# Mutating a minibinder against a DUF4316 protein

The target is a DUF4316 domain-containing protein from Lachnospiraceae.

Target sequence: MRKFTCESEFLNESKKLYGKYIESERQLKTLIKDTNANRDISEEAKTRDTLKMQKDISARRAGMKTKMSELEKEFTDWAFDFADLQGVGLSKNLVQALSSGISYTPQELLYLAKQAGNDQADLRLISDYAKKQGFEMNCYRSPEQKIKDFHTMNEIFGKSADDEDCKNWVRLPDNEVDDFVNKRLNTICIRPDDFTIKEIPKTIDELIEQDIIENRKKEAEKRDKNGEFLKGFGQEEPKVDTAFYESREVEENE

Starting binder: MSVDKELLRELAEKVKNSDLTYDDLKEFKKAFTSEEAEEAYNFLIKYFPQNIYTIALFYLLVPP

In silico complex, binder last:
Amino acid sequence: MRKFTCESEFLNESKKLYGKYIESERQLKTLIKDTNANRDISEEAKTRDTLKMQKDISARRAGMKTKMSELEKEFTDWAFDFADLQGVGLSKNLVQALSSGISYTPQELLYLAKQAGNDQADLRLISDYAKKQGFEMNCYRSPEQKIKDFHTMNEIFGKSADDEDCKNWVRLPDNEVDDFVNKRLNTICIRPDDFTIKEIPKTIDELIEQDIIENRKKEAEKRDKNGEFLKGFGQEEPKVDTAFYESREVEENE
Amino acid sequence: MSVDKELLRELAEKVKNSDLTYDDLKEFKKAFTSEEAEEAYNFLIKYFPQNIYTIALFYLLVPP
């Protein structure tokens, strides 16, 4: 039986491995500083003792990377098993419905994905059907994609641990490291309520141009409304809450 | 949008392909102001919601 049973548990273990290393590094660097400042210790003893502490830091950093590599092997096995490549959980009714010749709307596909929940074979079928209809959904990630994403995160943690210049941008006070990382990564695990569907994107350049045009329209509309209310002063619109994009259903007029 | 168009294109390509490395994140951290990082994040969420994993890594390591 596997120790970890879902993607979030693997993510949390990697975050824990990184946080434990960073805390150990901080403690050992403080001890090195205190040792060098201690007037009761000979210079020979200072050099010997701080060298041991630096070797301990290096050994702990290497140990973290080794444990992450071992975790990635477990993740790989989990990801392929979770994918249900044999289709054990595949719904016969869903297969019949999507093969029926009925043209499902984006909203209907989104509903079907939400009903499928975590059934990977069903979600893959719905996602593939949506692609054939010109839409991209966020309801399915292949085992290869999951493995690549998990490796990328661990590679970033490993390189951050090696890099003295950038370590501070992910370091927090001792009691907040796990809370900070958890807050920032809480949104990685997509739940059915957070599924989305969009038209398959144009090129990245075309999407950038589309976004520029849309923002110019919004600014022009704001100027027209504000021009009628030039008597008003000091009104600032709240920023759009980006969390709404992840929880809102796709607009049906696409 | 205040973020540089070419810089945003480079970021989006790396997100789309899951090719975002630590060295990339260092360069993006240097290149973005906090406002530009928020604009980039909002763009990625809007147009690449299927890549939420990689977008979250960008947001974690290049915060606004």

Every structure and every effect on binding described here is predicted by computation rather than measured.

## 1. What do histidine in place of Lys26 and aspartate in place of Leu60 do to the binder?

Predicted binding is about the same, so the starting design remains the parent sequence. His26 keeps the lysine's contact with target Trp169 but loses its salt bridge to target Asp163. Asp60 gives up packing against the target's Arg184 and Leu185 and, as the binder shifts, pairs with target Lys15. The gains may simply offset the losses.

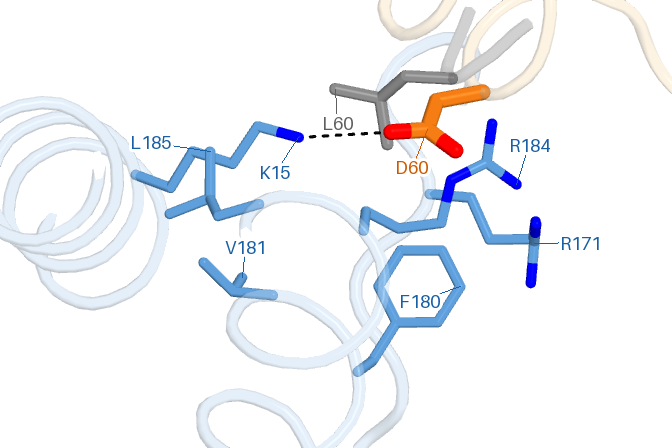
Aspartate (orange) in place of Leu60 (gray), with target residues including Lys15, Phe180 and Arg184 in blue. The close-ups each come from a single predicted structure, whose polar contacts are dashed; the discussion ignores those that don't recur across predictions.

## 2. What about glutamate in place of Ile52 and alanine in place of Leu60?

This candidate is far less likely to bind, by the model, and has no reliable placement on the target. In the parent sequence, Ile52 rests on target Ile190, and Leu60 on target Phe180, Arg184 and Leu185. Since the previous candidate tolerated losing Leu60, a charge at the hydrophobic Ile52 contact is the likelier cause, though neither mutation is tested alone.

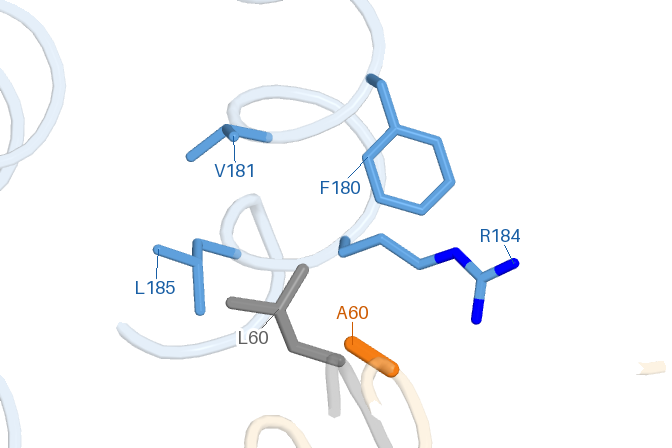
Alanine in place of Leu60, overlaid on the parent pose beside target Phe180, Arg184 and Leu185.

## 3. How do phenylalanine in place of Ile45 and asparagine in place of Gln50 fare?

The pair is predicted to strengthen binding, and both enter the parent sequence. Ile45 had no consistent partner, whereas Phe45 reaches target Arg184. Asn50 trades the glutamine's contacts with target Glu136 and Asn138 for packing on target Ile190 and a hydrogen bond to the backbone of target Thr187. The binder moves, letting go of target Lys148. Either mutation could be behind the gain.

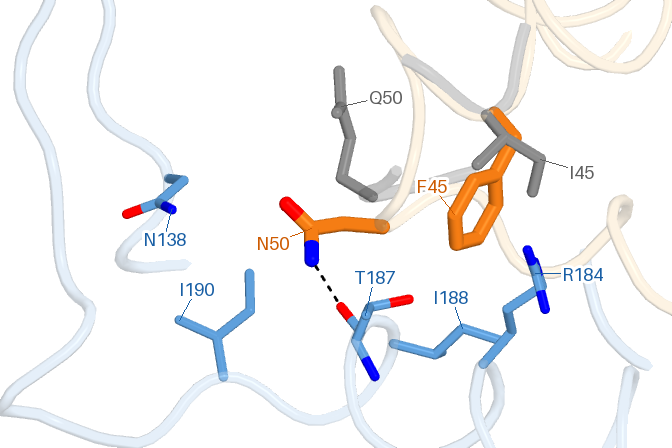
Phenylalanine in place of Ile45 and asparagine in place of Gln50 near target Arg184, Thr187 and Ile190, with the old binder overlaid on the new pose.

## 4. What comes of valine in place of Leu57 and methionine in place of Leu61?

By the model, this candidate is more likely to bind, and it becomes the parent sequence. Neither position holds a steady contact before or after. Elsewhere, binder Tyr59 picks up target Leu185 while binder Pro49 loses a backbone hydrogen bond to target Thr187. The contacts do not explain the improvement.

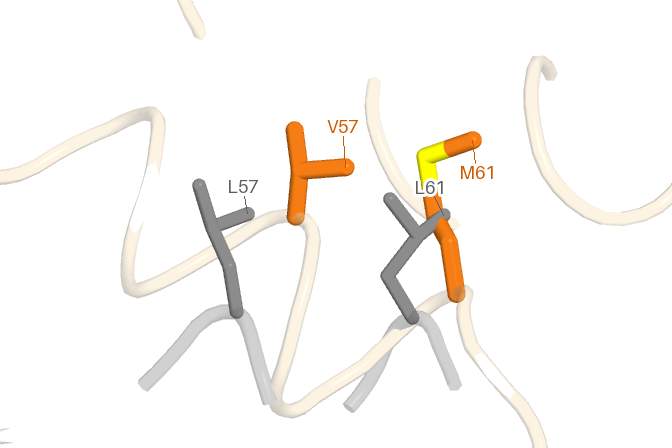
Valine in place of Leu57 and methionine in place of Leu61, with no target residue near enough to draw.

## 5. What happens with arginine in place of Tyr22 and valine in place of Phe58?

These mutations are predicted to weaken binding greatly, and no dependable complex emerges. Tyr22 had lain against the target's Lys159, Ser160 and Cys166 and hydrogen-bonded to its Asp163, while Phe58 had covered target Phe180 and Arg184. Two aromatic rings vanish at once, and either loss could matter.

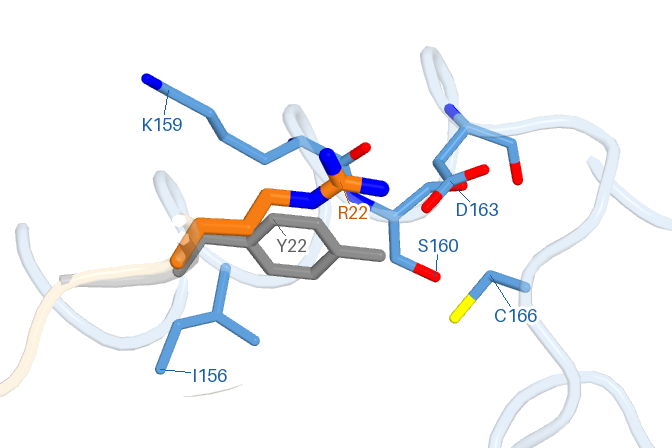
Arginine in place of Tyr22, overlaid on the parent pose near target Lys159, Ser160 and Asp163.

## 6. How about glutamine in place of Asn50 and phenylalanine in place of Tyr59?

The model makes this candidate much less likely to bind. Position 50 only grazes the target, at Ile188 and Ile190 before and at Arg141 after. Without its hydroxyl, the ring at 59 moves from target Val181 and Leu185 to Phe180 and Arg184 as the binder resettles. This comparison alone cannot separate the two mutations.

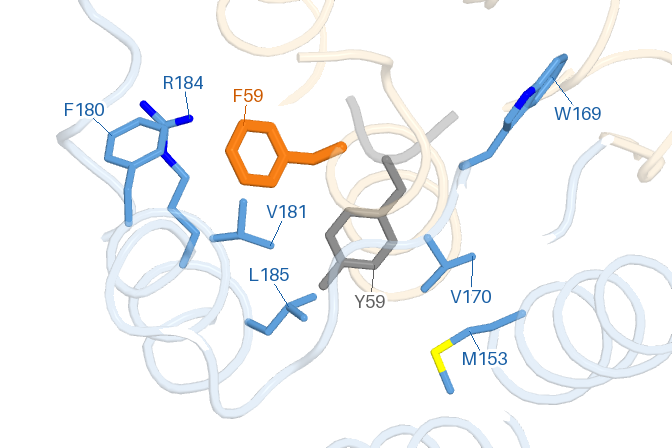
Phenylalanine in place of Tyr59, with target Phe180, Val181, Arg184 and Leu185.

## 7. What follows from glutamine in place of Tyr41 and asparagine in place of Tyr47?

Predicted binding hardly changes, and the parent sequence stays. Position 41 switches its hydrogen bond from target Arg184 to Arg171. The smaller Asn47 still touches target Leu207 but no longer Asp211. New backbone hydrogen bonds from binder Phe58 and Tyr59 to target Arg171 may make up the difference.

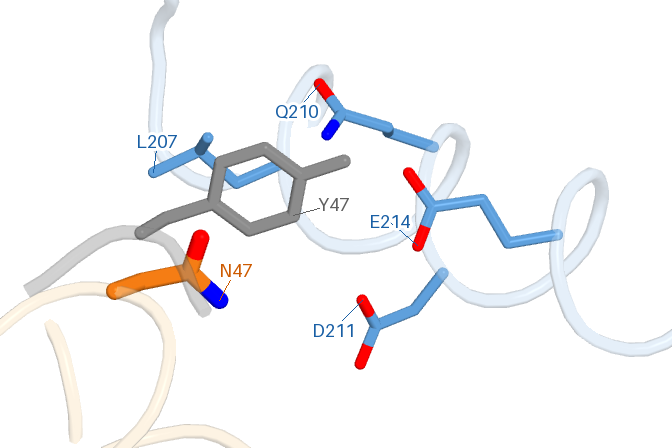
Asparagine in place of Tyr47, beside target Leu207, Asp211 and Glu214.

## 8. What is the effect of glutamine in place of Ala12 and phenylalanine in place of Ile52?

Together they are predicted to weaken binding sharply. Gln12 meets target Ile204, as alanine did. Phe52 keeps the target's Asp149 and Met153 and adds Thr152, Phe180 and Arg184, but the binder shifts, parting its Tyr47 from target Asp211 and its Phe48 from target Ile204. Extra bulk at either site may gain local contact at the expense of the overall fit.

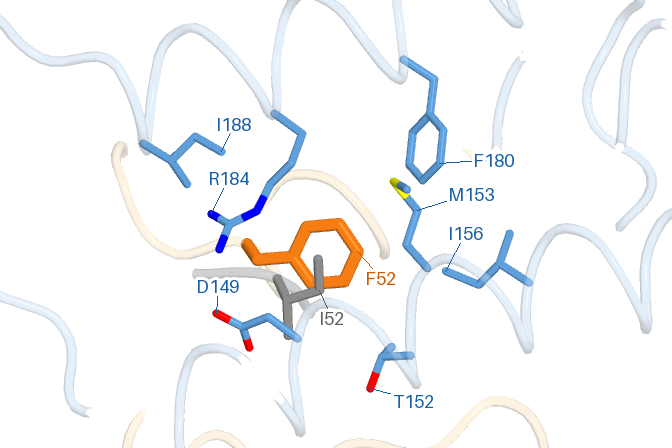
Phenylalanine in place of Ile52, among target Asp149, Met153, Phe180 and Arg184.

## 9. Where do methionine in place of Ala12 and alanine in place of Phe43 lead?

The result is far less likely to bind, by the model. Met12 extends from target Ile204 to Leu207, but Ala43 loses the ring's whole footprint on target Leu207, Ile208 and Asp211. Uncovering this largely hydrophobic patch is a plausible cause. So is crowding at position 12, which also grew in the previous candidate.

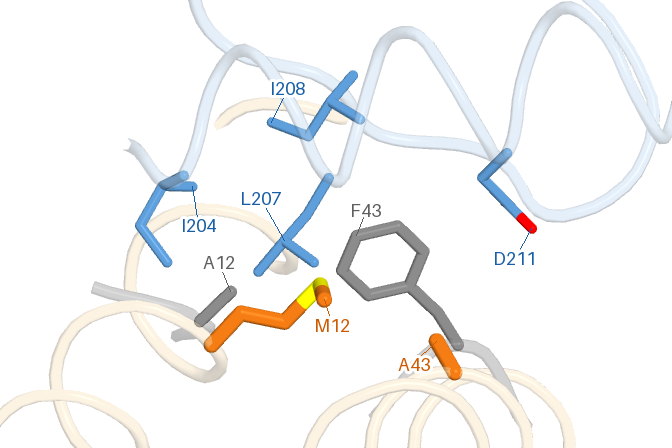
Methionine in place of Ala12 and alanine in place of Phe43, with target Ile204, Leu207, Ile208 and Asp211.

## 10. What do phenylalanine in place of Arg9 and lysine in place of Tyr22 bring?

Binding is predicted to weaken greatly, and the binder cannot be placed with confidence. Arg9 had leaned on target Ile204, and Tyr22 on the stretch around target Asp163. A second large setback involving Tyr22 casts suspicion on losing that ring, although Phe9 may contribute.

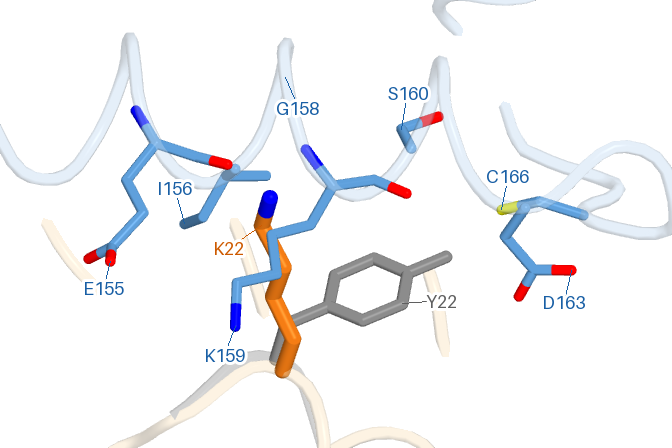
Lysine in place of Tyr22, overlaid on the parent pose near target Lys159, Ser160 and Asp163.

## 11. What does valine in place of Phe48 do?

This single mutation makes the candidate much less likely to bind, by the model. From its loop, Phe48 spans target Ile204 and Leu207, whereas valine only brushes Ile204 and the binder shifts. Hydrophobic character alone seems insufficient here: the side chain also needs reach.

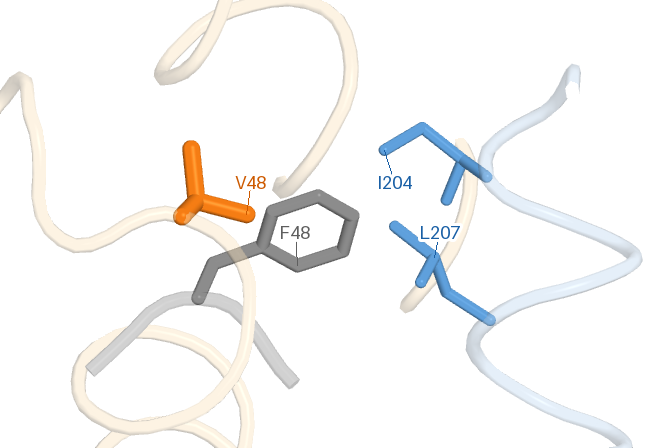
Valine in place of Phe48, facing target Ile204 and Leu207.

## 12. How does glutamine in place of Asn50 fare alone?

It is predicted to strengthen binding, so the parent sequence regains its original glutamine. Asn50 had only skimmed target Ile188 and Ile190. In a shifted pose, Gln50 hydrogen-bonds to the backbone of target Asn138 and Tyr140, and its own backbone bonds to target Arg141. The extra methylene probably lets the amide reach this loop.

Candidate 6 differs from this one only by Phe59, which ties that setback to removing the Tyr59 hydroxyl. It also suggests that Phe45 drove the gain in candidate 3.

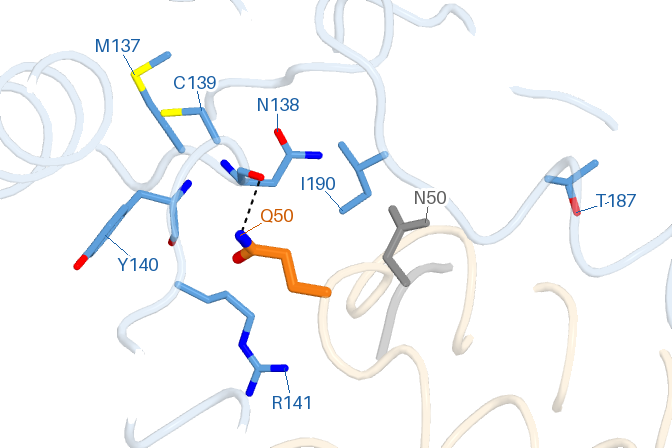
Glutamine in place of Asn50, with target Asn138, Tyr140, Arg141 and Ile190.

## 13. How does arginine in place of Tyr22 fare alone?

It is predicted to weaken binding severely, leaving no credible bound arrangement. Tyr22 in the current parent sequence nestles among the target's Ile156, Lys159, Ser160 and Trp169 while hydrogen-bonding to its Asp163. Arginine could in principle pair with that aspartate, but charge apparently cannot replace the packing of a flat ring.

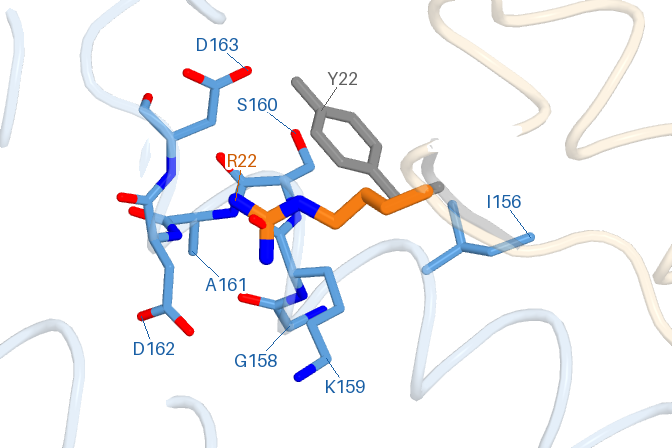
Arginine in place of Tyr22, overlaid on the parent pose beside target Ile156, Lys159 and Asp163.

## 14. What about lysine in place of Tyr22 and serine in place of Tyr53?

By the model, this candidate is far less likely to bind, and its position on the target is unresolved. Tyr53 had filled a pocket lined by target Leu11, Phe75, Phe150 and Met153, with a hydrogen bond to the backbone of target Glu7. Serine is probably too small for that job, but losing Tyr22 could account for the result by itself.

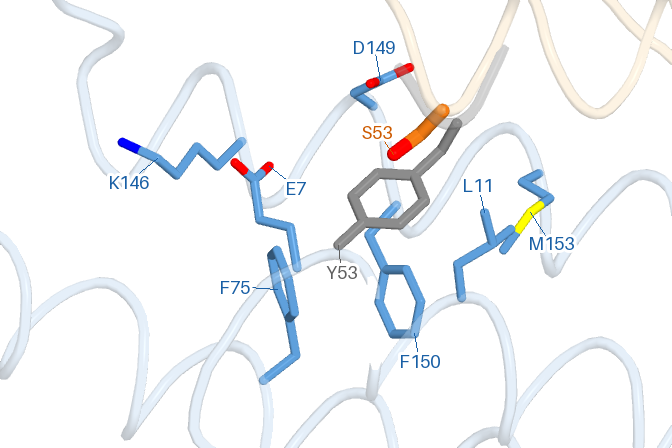
Serine in place of Tyr53, overlaid on the parent pose among target Glu7, Leu11, Phe75, Phe150 and Met153.

## 15. What happens with threonine in place of Met61?

The mutation is predicted to weaken binding greatly. Met61 had no steady partner when introduced, but it now lies against target Tyr18, Ile156, Phe157 and Trp169. Threonine retains only Trp169, and the binder moves. A long, flexible, nonpolar side chain seems to suit this aromatic-rich surface better than a short, polar one.

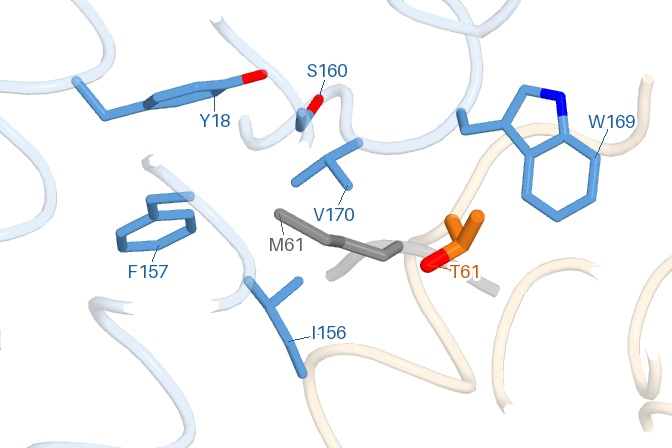
Threonine in place of Met61, with target Tyr18, Ile156, Phe157 and Trp169.

## 16. What comes of histidine in place of Asn51 and tryptophan in place of Tyr59?

The model finds this candidate much less likely to bind. Local contacts say little about why: position 51 remains at the fringe of target Asp149, and Trp59 meets target Phe180 and Val181 just as tyrosine did. The cost may be indirect, since binder Gln50 loses target Asn138 and binder Tyr22 loses target Trp169.

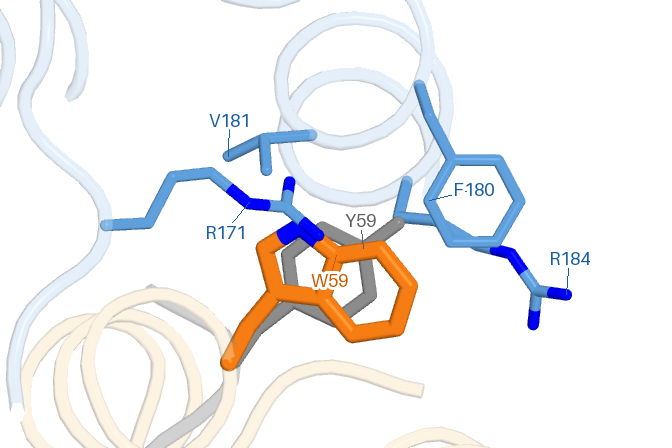
Tryptophan in place of Tyr59, beside target Phe180 and Val181.

## 17. What does isoleucine in place of Lys29 do?

It is predicted to weaken binding, though less drastically, and the parent sequence stands. Lysine's long chain lies against target Trp169, which the shorter, branched isoleucine scarcely reaches. Binder Gln50 also loses its hold on target Asn138. Length, and perhaps a positive charge near the aromatic ring, may be what suits lysine here.

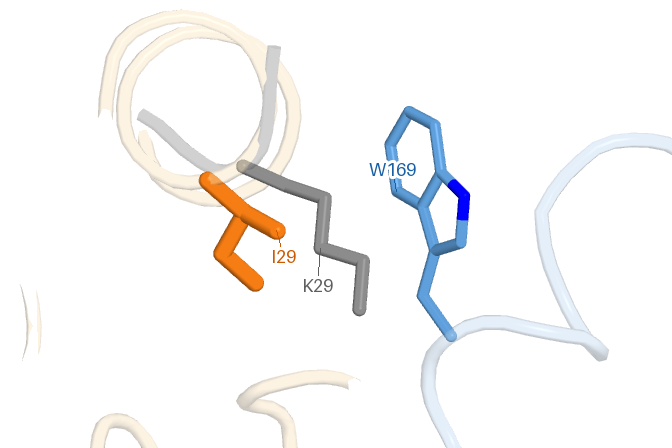
Isoleucine in place of Lys29, next to target Trp169.

## What does this target want from a binder?

The best design is candidate 12, which the model makes far more likely to bind than the start. It carries phenylalanine in place of Ile45, valine in place of Leu57 and methionine in place of Leu61.

Final binder: MSVDKELLRELAEKVKNSDLTYDDLKEFKKAFTSEEAEEAYNFLFKYFPQNIYTIAVFYLMVPP

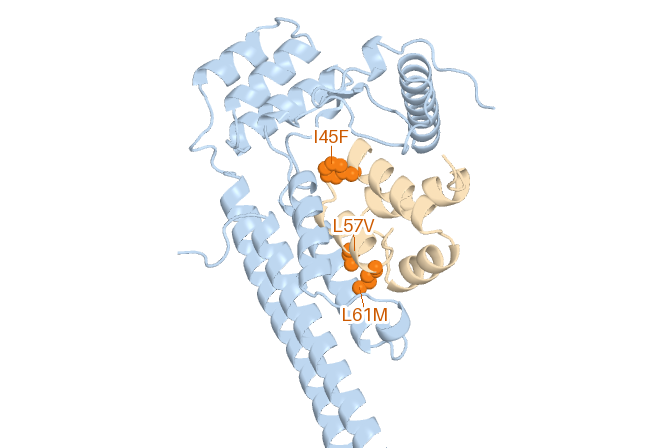
The final complex, with the target in pale blue, the binder in pale orange and the side chains that differ from the start as orange spheres.

The predictions favor large aromatic or nonpolar side chains on the target's hydrophobic patches. Single mutations make the clearest case for binder Tyr22 beside target Ile156 and Asp163, Phe48 across target Ile204 and Leu207, and Met61 against target Tyr18, Phe157 and Trp169. The binder's Phe43 and Tyr53 appear to play similar roles, and its Phe45 and Val57 add packing near target Ile188 and Met153 respectively, but these four were changed only in pairs.

Among the binder's polar groups, the predictions favor a glutamine at 50 that reaches the backbone of target Asn138 and Tyr140, a tyrosine with its hydroxyl at 59, and a long lysine at 29 against target Trp169. Binder positions 26, 41, 47 and 60 look more forgiving.

They argue against trading the binder's Tyr22 for a positive charge or shortening its side chains at 29, 48 and 61. More tentatively, they also discourage extra bulk at 12 and either bulk or charge at 52.